The binder covers a patch of β-sheet on its target, together with a neighbouring short helix and the loops around them. The target is a Pop8-like domain protein of ribonucleases P/MRP from Agaricomycetes fungi, and the binder is a 125-residue nanobody.

Target sequence: MEPANHYIRFSVSPPNTDALTLRKALQDALSQTFGLVAANTYIDILWVAEDGTEVVLRVARSNAQRVLSAVAASAAYPRLSLVKSSAFLPSLLSVEPLS

Starting nanobody: QVQLVESGGGLVQAGGSLRLSCAASGRTSSILSTGWFRQAPGKEREFVAAIISIGDIPYYADSVKGRFTISRDNAKNTVYLQMNSLKPEDTAVYYCAALARFSDNLSEPSEYKYWGQGTQVTVSS

Structure prediction before any mutation:
């Protein structure tokens, strides 16, 4: 059986290109919302926009709602806001296949 | 800041093959998509193929599907276009382009911020 993934696109305000800062904001949100063990949730940052306004990450599907809930509840800086999430990466990117 | 350098162009007989390379340097981690476009004399730039860096998802124009293969070597920051079964109609200057933010249309040249210098491909009959 293949592990199920979920992909999450967040907007970032103010812009931030530093993946370590973004990871810490995510880990802090998880810890604050679900306790210290939740900071160990594996998050794979796949891409950070050149202008620092967006980030794409991959998590296990079983952890997706936990990450989304933690981010929504967080007052942490920088502010992460949900743009889109999907189990299917091309849908997340809003790119139509060319034939 | 991203710089792109194409290589691998040249003269080849119809039915032959060439492999183009696009080497990226600078802040390459911000690249979301790398694409190939081509321009024949007197024509507008035409989309050929693109690859999304996340998941290496390829996209092709209908005119090259089945003949061309786009691929990426992350360790070398290089995207390749393998061109097989070449036709005289494939003759053009081929440009590599990179996109470092979200776009709704990978086939539109105006969406791409970074461009290489171009490499000539000539297919003789």
């Amino acid at each position: 059986m293949e592990p199920a993934n979920h992909y999450i696109r967040f907007s970032v305000s103010p812009p931030n290109t530093d993946a370590l800062t973004l990871r810490k904001a995510l880990q802090d949100a998880l810890s604050q919302t679900f306790g210290l063990v939740a900071a160990n949730t594996y998050i794979d940052i796949l891409w950070v926009a050149e202008d620092g306004t967006e980030v794409v990450l991959r998590v296990a599907r079983s952890n997706a709602q936990r990450v989304l809930s933690a981010v929504a509840a967080s007052a942490a800086y920088p502010r992460l806001s949900l743009v889109k999430s999907s189990a299917f990466l091309p849908s997340l990117l809003s790119v139509e296949p060319l034939s | 800041q991203v710089q792109l350098v194409e290589s691998g162009g040249g003269l080849v007989q119809a039915g032959g093959s060439l492999r183009l390379s696009c080497a990226a340097s600078g802040r390459t981690s911000s690249i979301l998509s790398t694409g190939w476009f081509r321009q024949a004399p007197g024509k507008e730039r035409e989309f050929v193929a693109a690859i999304i860096s996340i998941g290496d998802i390829p996209y092709y124009a209908d005119s090259v599907k089945g003949r061309f293969t786009i691929s990426r070597d992350n360790a070398k920051n290089t995207v390749y276009l393998q061109m097989n079964s070449l036709k005289p109609e494939d003759t053009a200057v081929y440009y590599c382009a990179a996109l470092a933010r979200f776009s709704d249309n990978l086939s539109e040249p105006s969406e791409y911020k970074y461009w290489g210098q171009g490499t000539q491909v000539t297919v003789s009959s």

Residues are numbered sequentially along each chain, not by an antibody scheme. All structures and binding changes here are computed from predicted interfaces, and none is measured.

The target's strands present R9, L46, W47, V48, E54 and V56, its helix presents L89, P90 and L93, and its loops add the acidic E50 and D51 and the hydrophobic V95 and L98. The nanobody starts with CDR1 against W47, CDR2 across the sheet and helix, and CDR3 reaching from E50 to L98. Each mutant is built on the working design, the best one so far, and compared with it.

Is the binder predicted to attach better after R101N? No, about as before. In CDR3, R101 only grazes the target's W47. Asparagine brushes W47, A49, E50 and D51 without forming a firm interaction, so little seems to be lost or gained. The change is not kept.

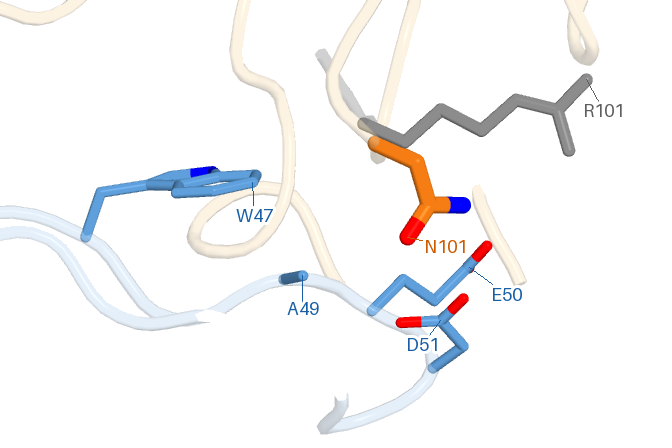
R101N near target W47, A49, E50 and D51, with the old side chain gray, the new one orange and target residues blue. These views use one predicted model apiece and draw its polar contacts as dashes; the text goes by what most predictions agree on, which may be fewer bonds.

Suppose D104E were present. Would the binder be poorer? No, it is predicted to be about as good. This CDR3 residue hardly reaches the target's S94, and glutamate, with the same charge and one more carbon, does no more. D104 stays.

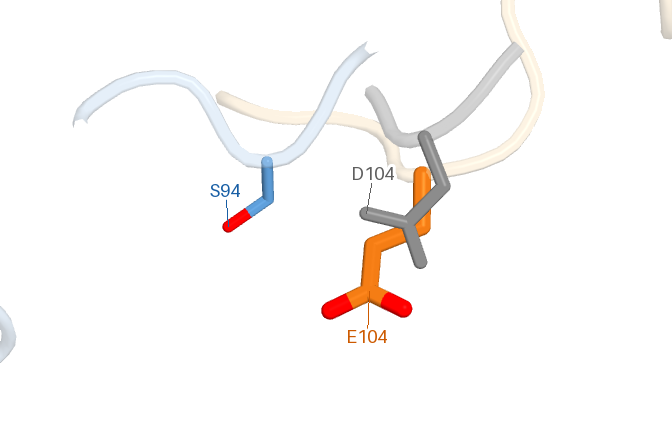
D104E beside target S94.

What happens to affinity when L32D and Y59F are introduced? Predicted affinity falls sharply. L32 in CDR1 rests on the target's W47, while Y59 in CDR2 lies along V95, E96 and P97. The mutant cannot be placed reliably on the target. A charge against tryptophan looks more disruptive than a missing hydroxyl, but the two changes cannot be separated, and neither is kept.

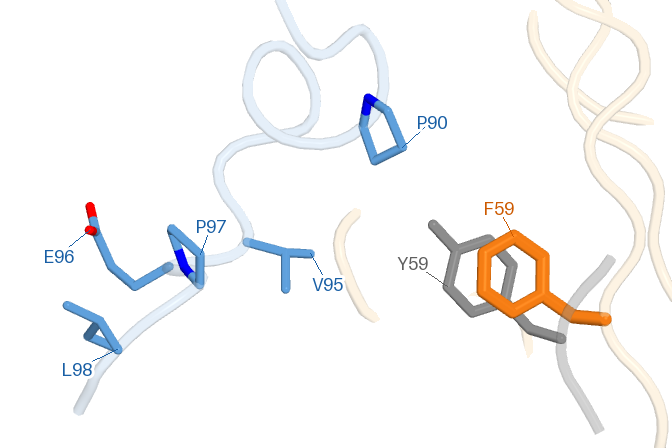
Y59F with target P90, V95, E96, P97 and L98.

What is I57Q likely to do to binding? It is expected to diminish it. I57 in CDR2 sits against the target's helix at L89 and P90, whereas glutamine finds no lasting contact. The backbone hydrogen bond from the binder's A100 to target E50 also disappears. A polar amide probably suits this greasy spot poorly, and I57 stays.

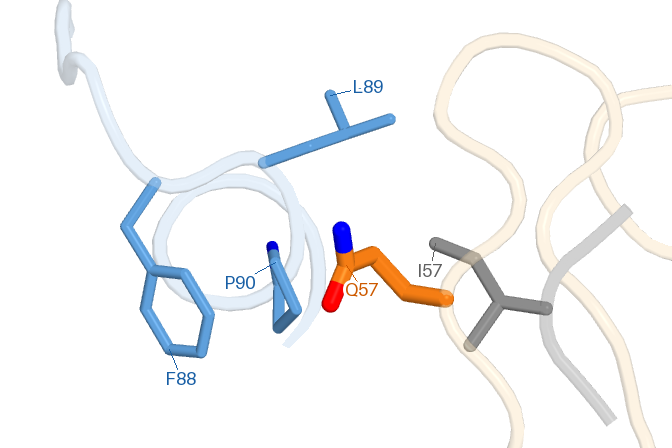
I57Q beside target F88, L89 and P90.

Does combining S30R with Y59I reduce affinity? No, it raises it in the model. S30 in CDR1 touches the target's E50 and hydrogen-bonds to W47 through its own backbone. Arginine keeps these contacts and adds hydrogen bonds to the backbone of T17 and V48. In CDR2, I59 retains V95 but gives up E96 and P97, and the binder's L106 eases away from V95. Arginine's long reach is a plausible source of the gain, though neither change is tested alone. Both enter the working design.

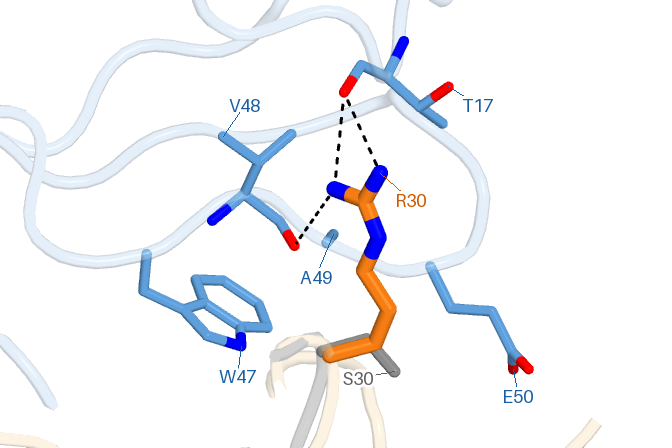
S30R with target T17, W47, V48, A49 and E50.

How does the mutant with L32V and G55S stack up against the working design? Far behind it in predicted binding, with no dependable placement. Valine has less reach than the leucine that meets the target's W47, and serine adds a side chain where CDR2 skims L89. Either could be responsible, and both are dropped.

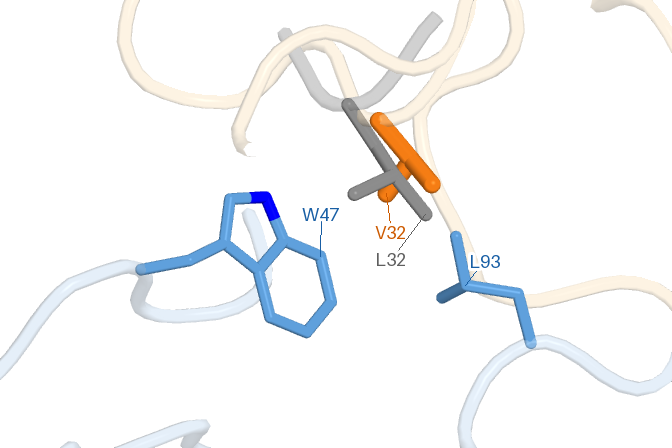
L32V near target W47 and L93.

Does the binder attach better after L32F and F102K? No, it is predicted to attach far less well, and its position becomes uncertain. L32 lies on the target's W47, and F102 in CDR3 nestles among R9, W47, V56 and L93. A ring at 32 may crowd the tryptophan, while lysine at 102 would bring positive charge beside R9 and hydrophobic side chains. The pair is discarded.

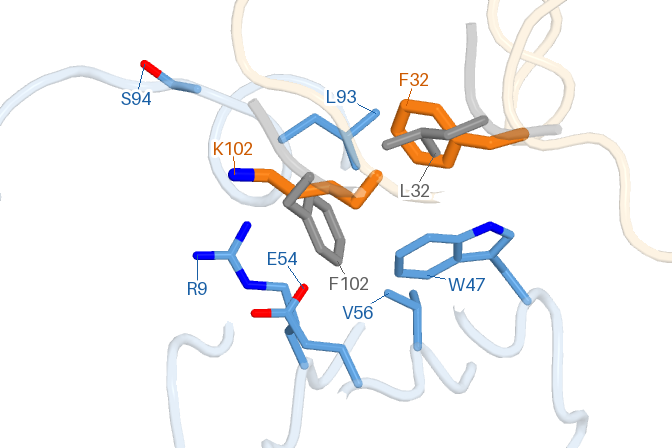
F102K and L32F with target R9, W47, E54, V56, L93 and S94.

Suppose R101N were present now, alongside R30 and I59. Would the binder be poorer? No, it is predicted to be better. Where arginine merely grazes the target's W47, asparagine now settles against D51 and hydrogen-bonds to the backbone of E50 and D51. A short amide is well suited to such bonds. The same change was neutral earlier, so its value appears to depend on the rest of the binder. N101 joins the working design.

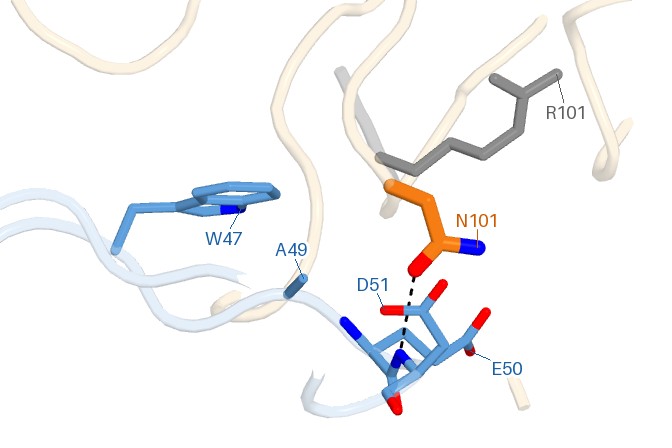
R101N with target W47, A49, E50 and D51.

What happens to affinity when F102N is introduced? Computed affinity falls steeply. In the working design, F102 lies against the target's R9 and L93, and with asparagine no trustworthy complex emerges. A small polar group probably cannot replace a broad ring that covers both leucine and the long side chain of arginine. F102 stays.

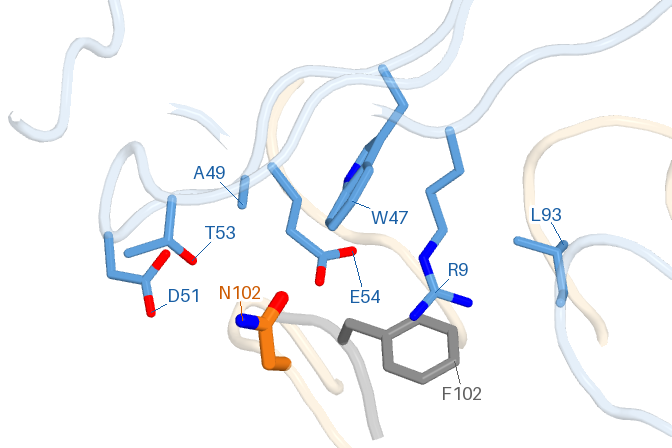
F102N, laid onto the earlier design's pose, with target R9, W47, A49, D51, T53, E54 and L93.

What is Y114K likely to do to binding? The prediction is that it weakens it. Y114 in CDR3 leans on the target's E50 and hydrogen-bonds to it. Lysine might seem a natural partner for glutamate, yet it makes no stable contact, and the neighbouring K113 loses its salt bridge to E50. The tyrosine may help hold that arrangement together, and it is retained.

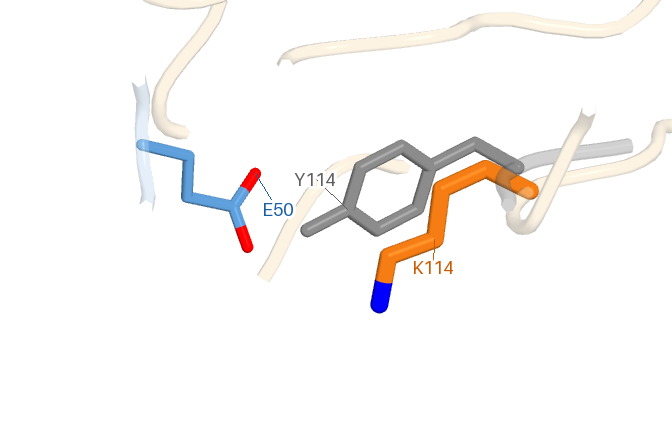
Y114K beside target E50.

Does pairing I31V with Y114T reduce affinity? Yes, predicted affinity drops greatly. In CDR1, valine just brushes the target's W47, as isoleucine does. Threonine has a hydroxyl but seems too short to reach E50, and the binder's K113 again loses its salt bridge. The share owed to I31V is unknown, and neither change is kept.

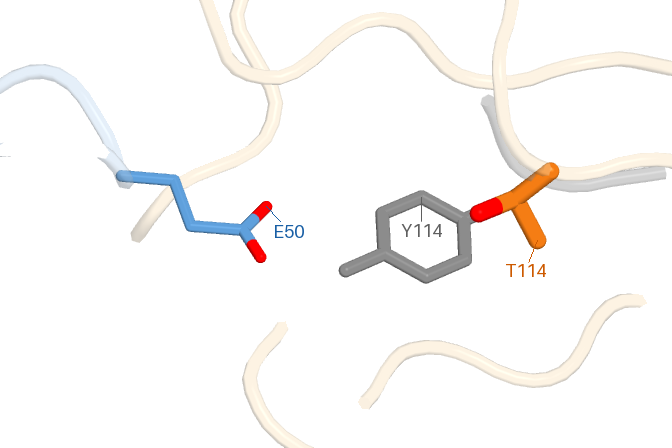
Y114T beside target E50.

How does the F102D mutant compare with the working design? Its computed binding is far behind. Aspartate could in principle pair with the target's R9, but no convincing bound arrangement appears. As with asparagine, the likely problem is losing the large nonpolar surface that meets R9 and L93. F102 remains.

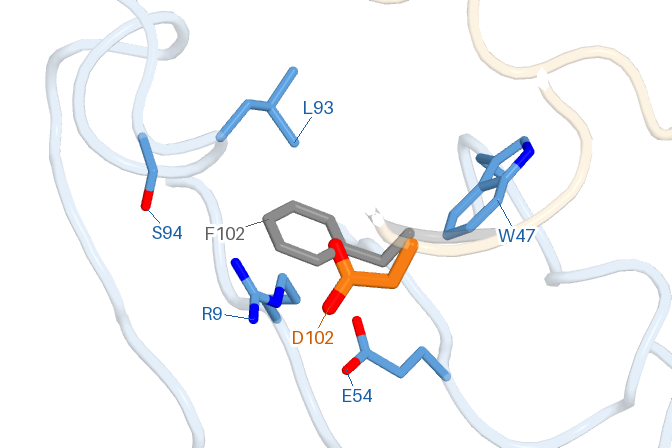
F102D, laid onto the earlier design's pose, with target R9, W47, E54, L93 and S94.

Does the binder attach better after R30Q and G55S? No, it is expected to attach much less well, and it cannot be positioned with confidence. Glutamine is shorter than arginine and uncharged, so it may miss the backbone of the target's T17 and V48. Serine may also crowd L89, and the blame cannot be divided. Both changes are set aside.

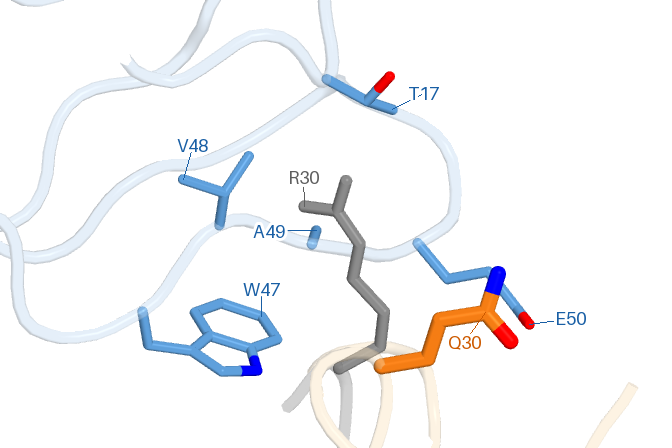
R30Q, laid onto the earlier design's pose, with target T17, W47, V48, A49 and E50.

Suppose I31N and L106V were present. Would the binder be poorer? Yes, much poorer by prediction, with no settled position on the target. I31 has only a glancing contact with the target's W47, as L106 in CDR3 does with V95, so the contacts do not explain the loss. The working design is unchanged.

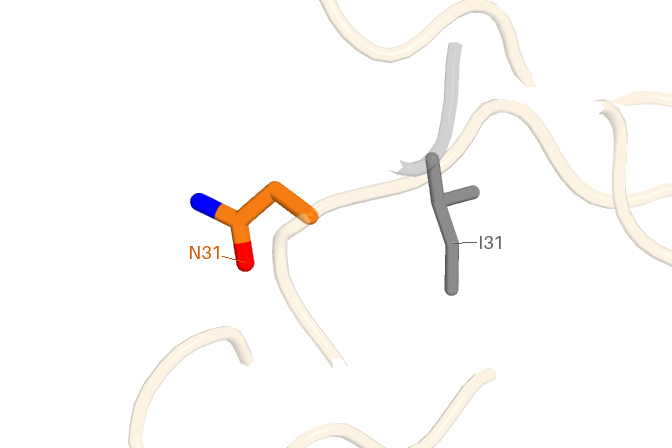
I31N, laid onto the earlier design's pose, with no target residue close enough to be drawn.

What happens to affinity when D104W and Y114A are introduced? Modelled affinity falls a long way, and no reliable complex forms. Tryptophan adds bulk where aspartate scarcely meets the target's S94, and alanine removes the ring and hydroxyl that engage E50. That removal fits the other losses at 114, though the tryptophan may contribute. Neither is carried forward.

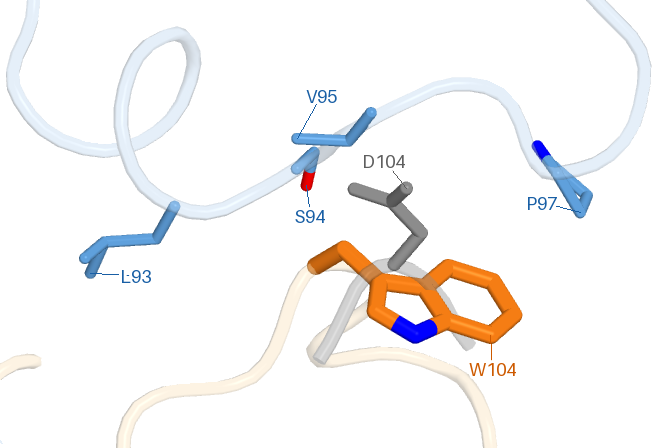
D104W with target L93, S94, V95 and P97.

What is I31T likely to do to binding? It is predicted to diminish it greatly. Threonine, like isoleucine, only skims the target's W47, but the binder's R30 trades its hydrogen bond to the V48 backbone for simple contact. I31 may therefore support the shape of CDR1, which would also fit the mutants carrying valine or asparagine here. I31 stays.

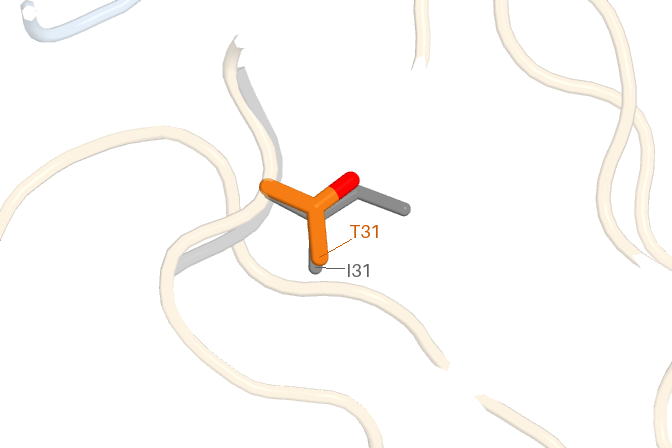
I31T, with no target residue close enough to be drawn.

Does G55A reduce affinity? Yes, in the model it does. Glycine hardly touches the target's L89. Alanine presses against it, but the binder's I57 loses its own contact with that leucine. Even a methyl group may displace CDR2 or hinder its turn, which would fit both mutants containing G55S. The glycine is retained.

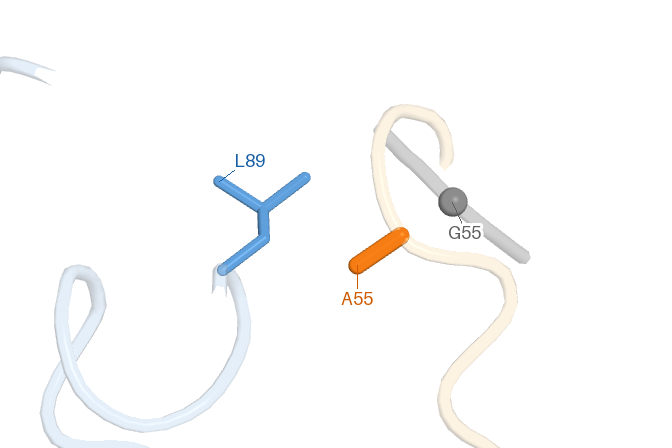
G55A beside target L89.

The best design overall carries S30R, Y59I and R101N. It is predicted to bind far better than the starting nanobody, with moderate confidence in the modelled interface.

Final nanobody: QVQLVESGGGLVQAGGSLRLSCAASGRTSRILSTGWFRQAPGKEREFVAAIISIGDIPIYADSVKGRFTISRDNAKNTVYLQMNSLKPEDTAVYYCAALANFSDNLSEPSEYKYWGQGTQVTVSS

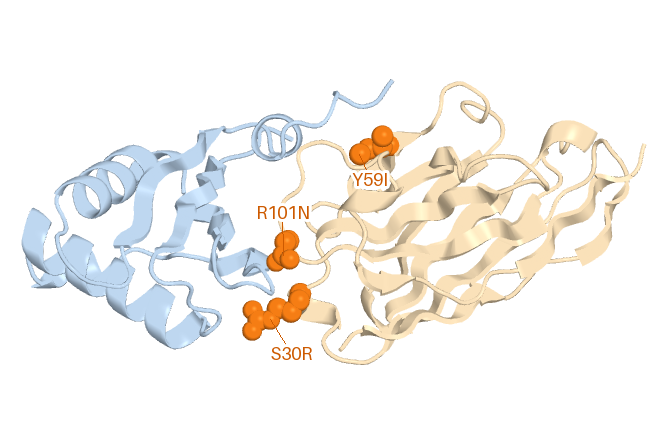
The final complex, with the target pale blue, the binder pale orange and the side chains that differ from the start as orange spheres.

The predictions favor a binder that combines hydrophobic cover with precisely placed hydrogen bonds. For the cover, they favor the binder's F102 against R9 and L93, and I57 against L89 and P90. The binder's L32 meets W47, I52 and I59 meet V95, and I54 spans L46, W47, V56 and L89, although 52 and 54 are never varied and 32 and 59 change only in pairs.

Around the target's E50, the favored binder has a long arginine at 30 reaching the backbone of T17 and V48, and a short amide at 101 bonding to the backbone of E50 and D51. E50 itself is held by the binder's A100 backbone, K113 and Y114.

The predictions argue against small polar or charged residues at 102, a polar one at 57, and replacing the tyrosine at 114, even with a charge that looks complementary. They also favor leaving I31 and G55 alone: these binder residues make little contact with the target, but appear to keep their neighbours in place.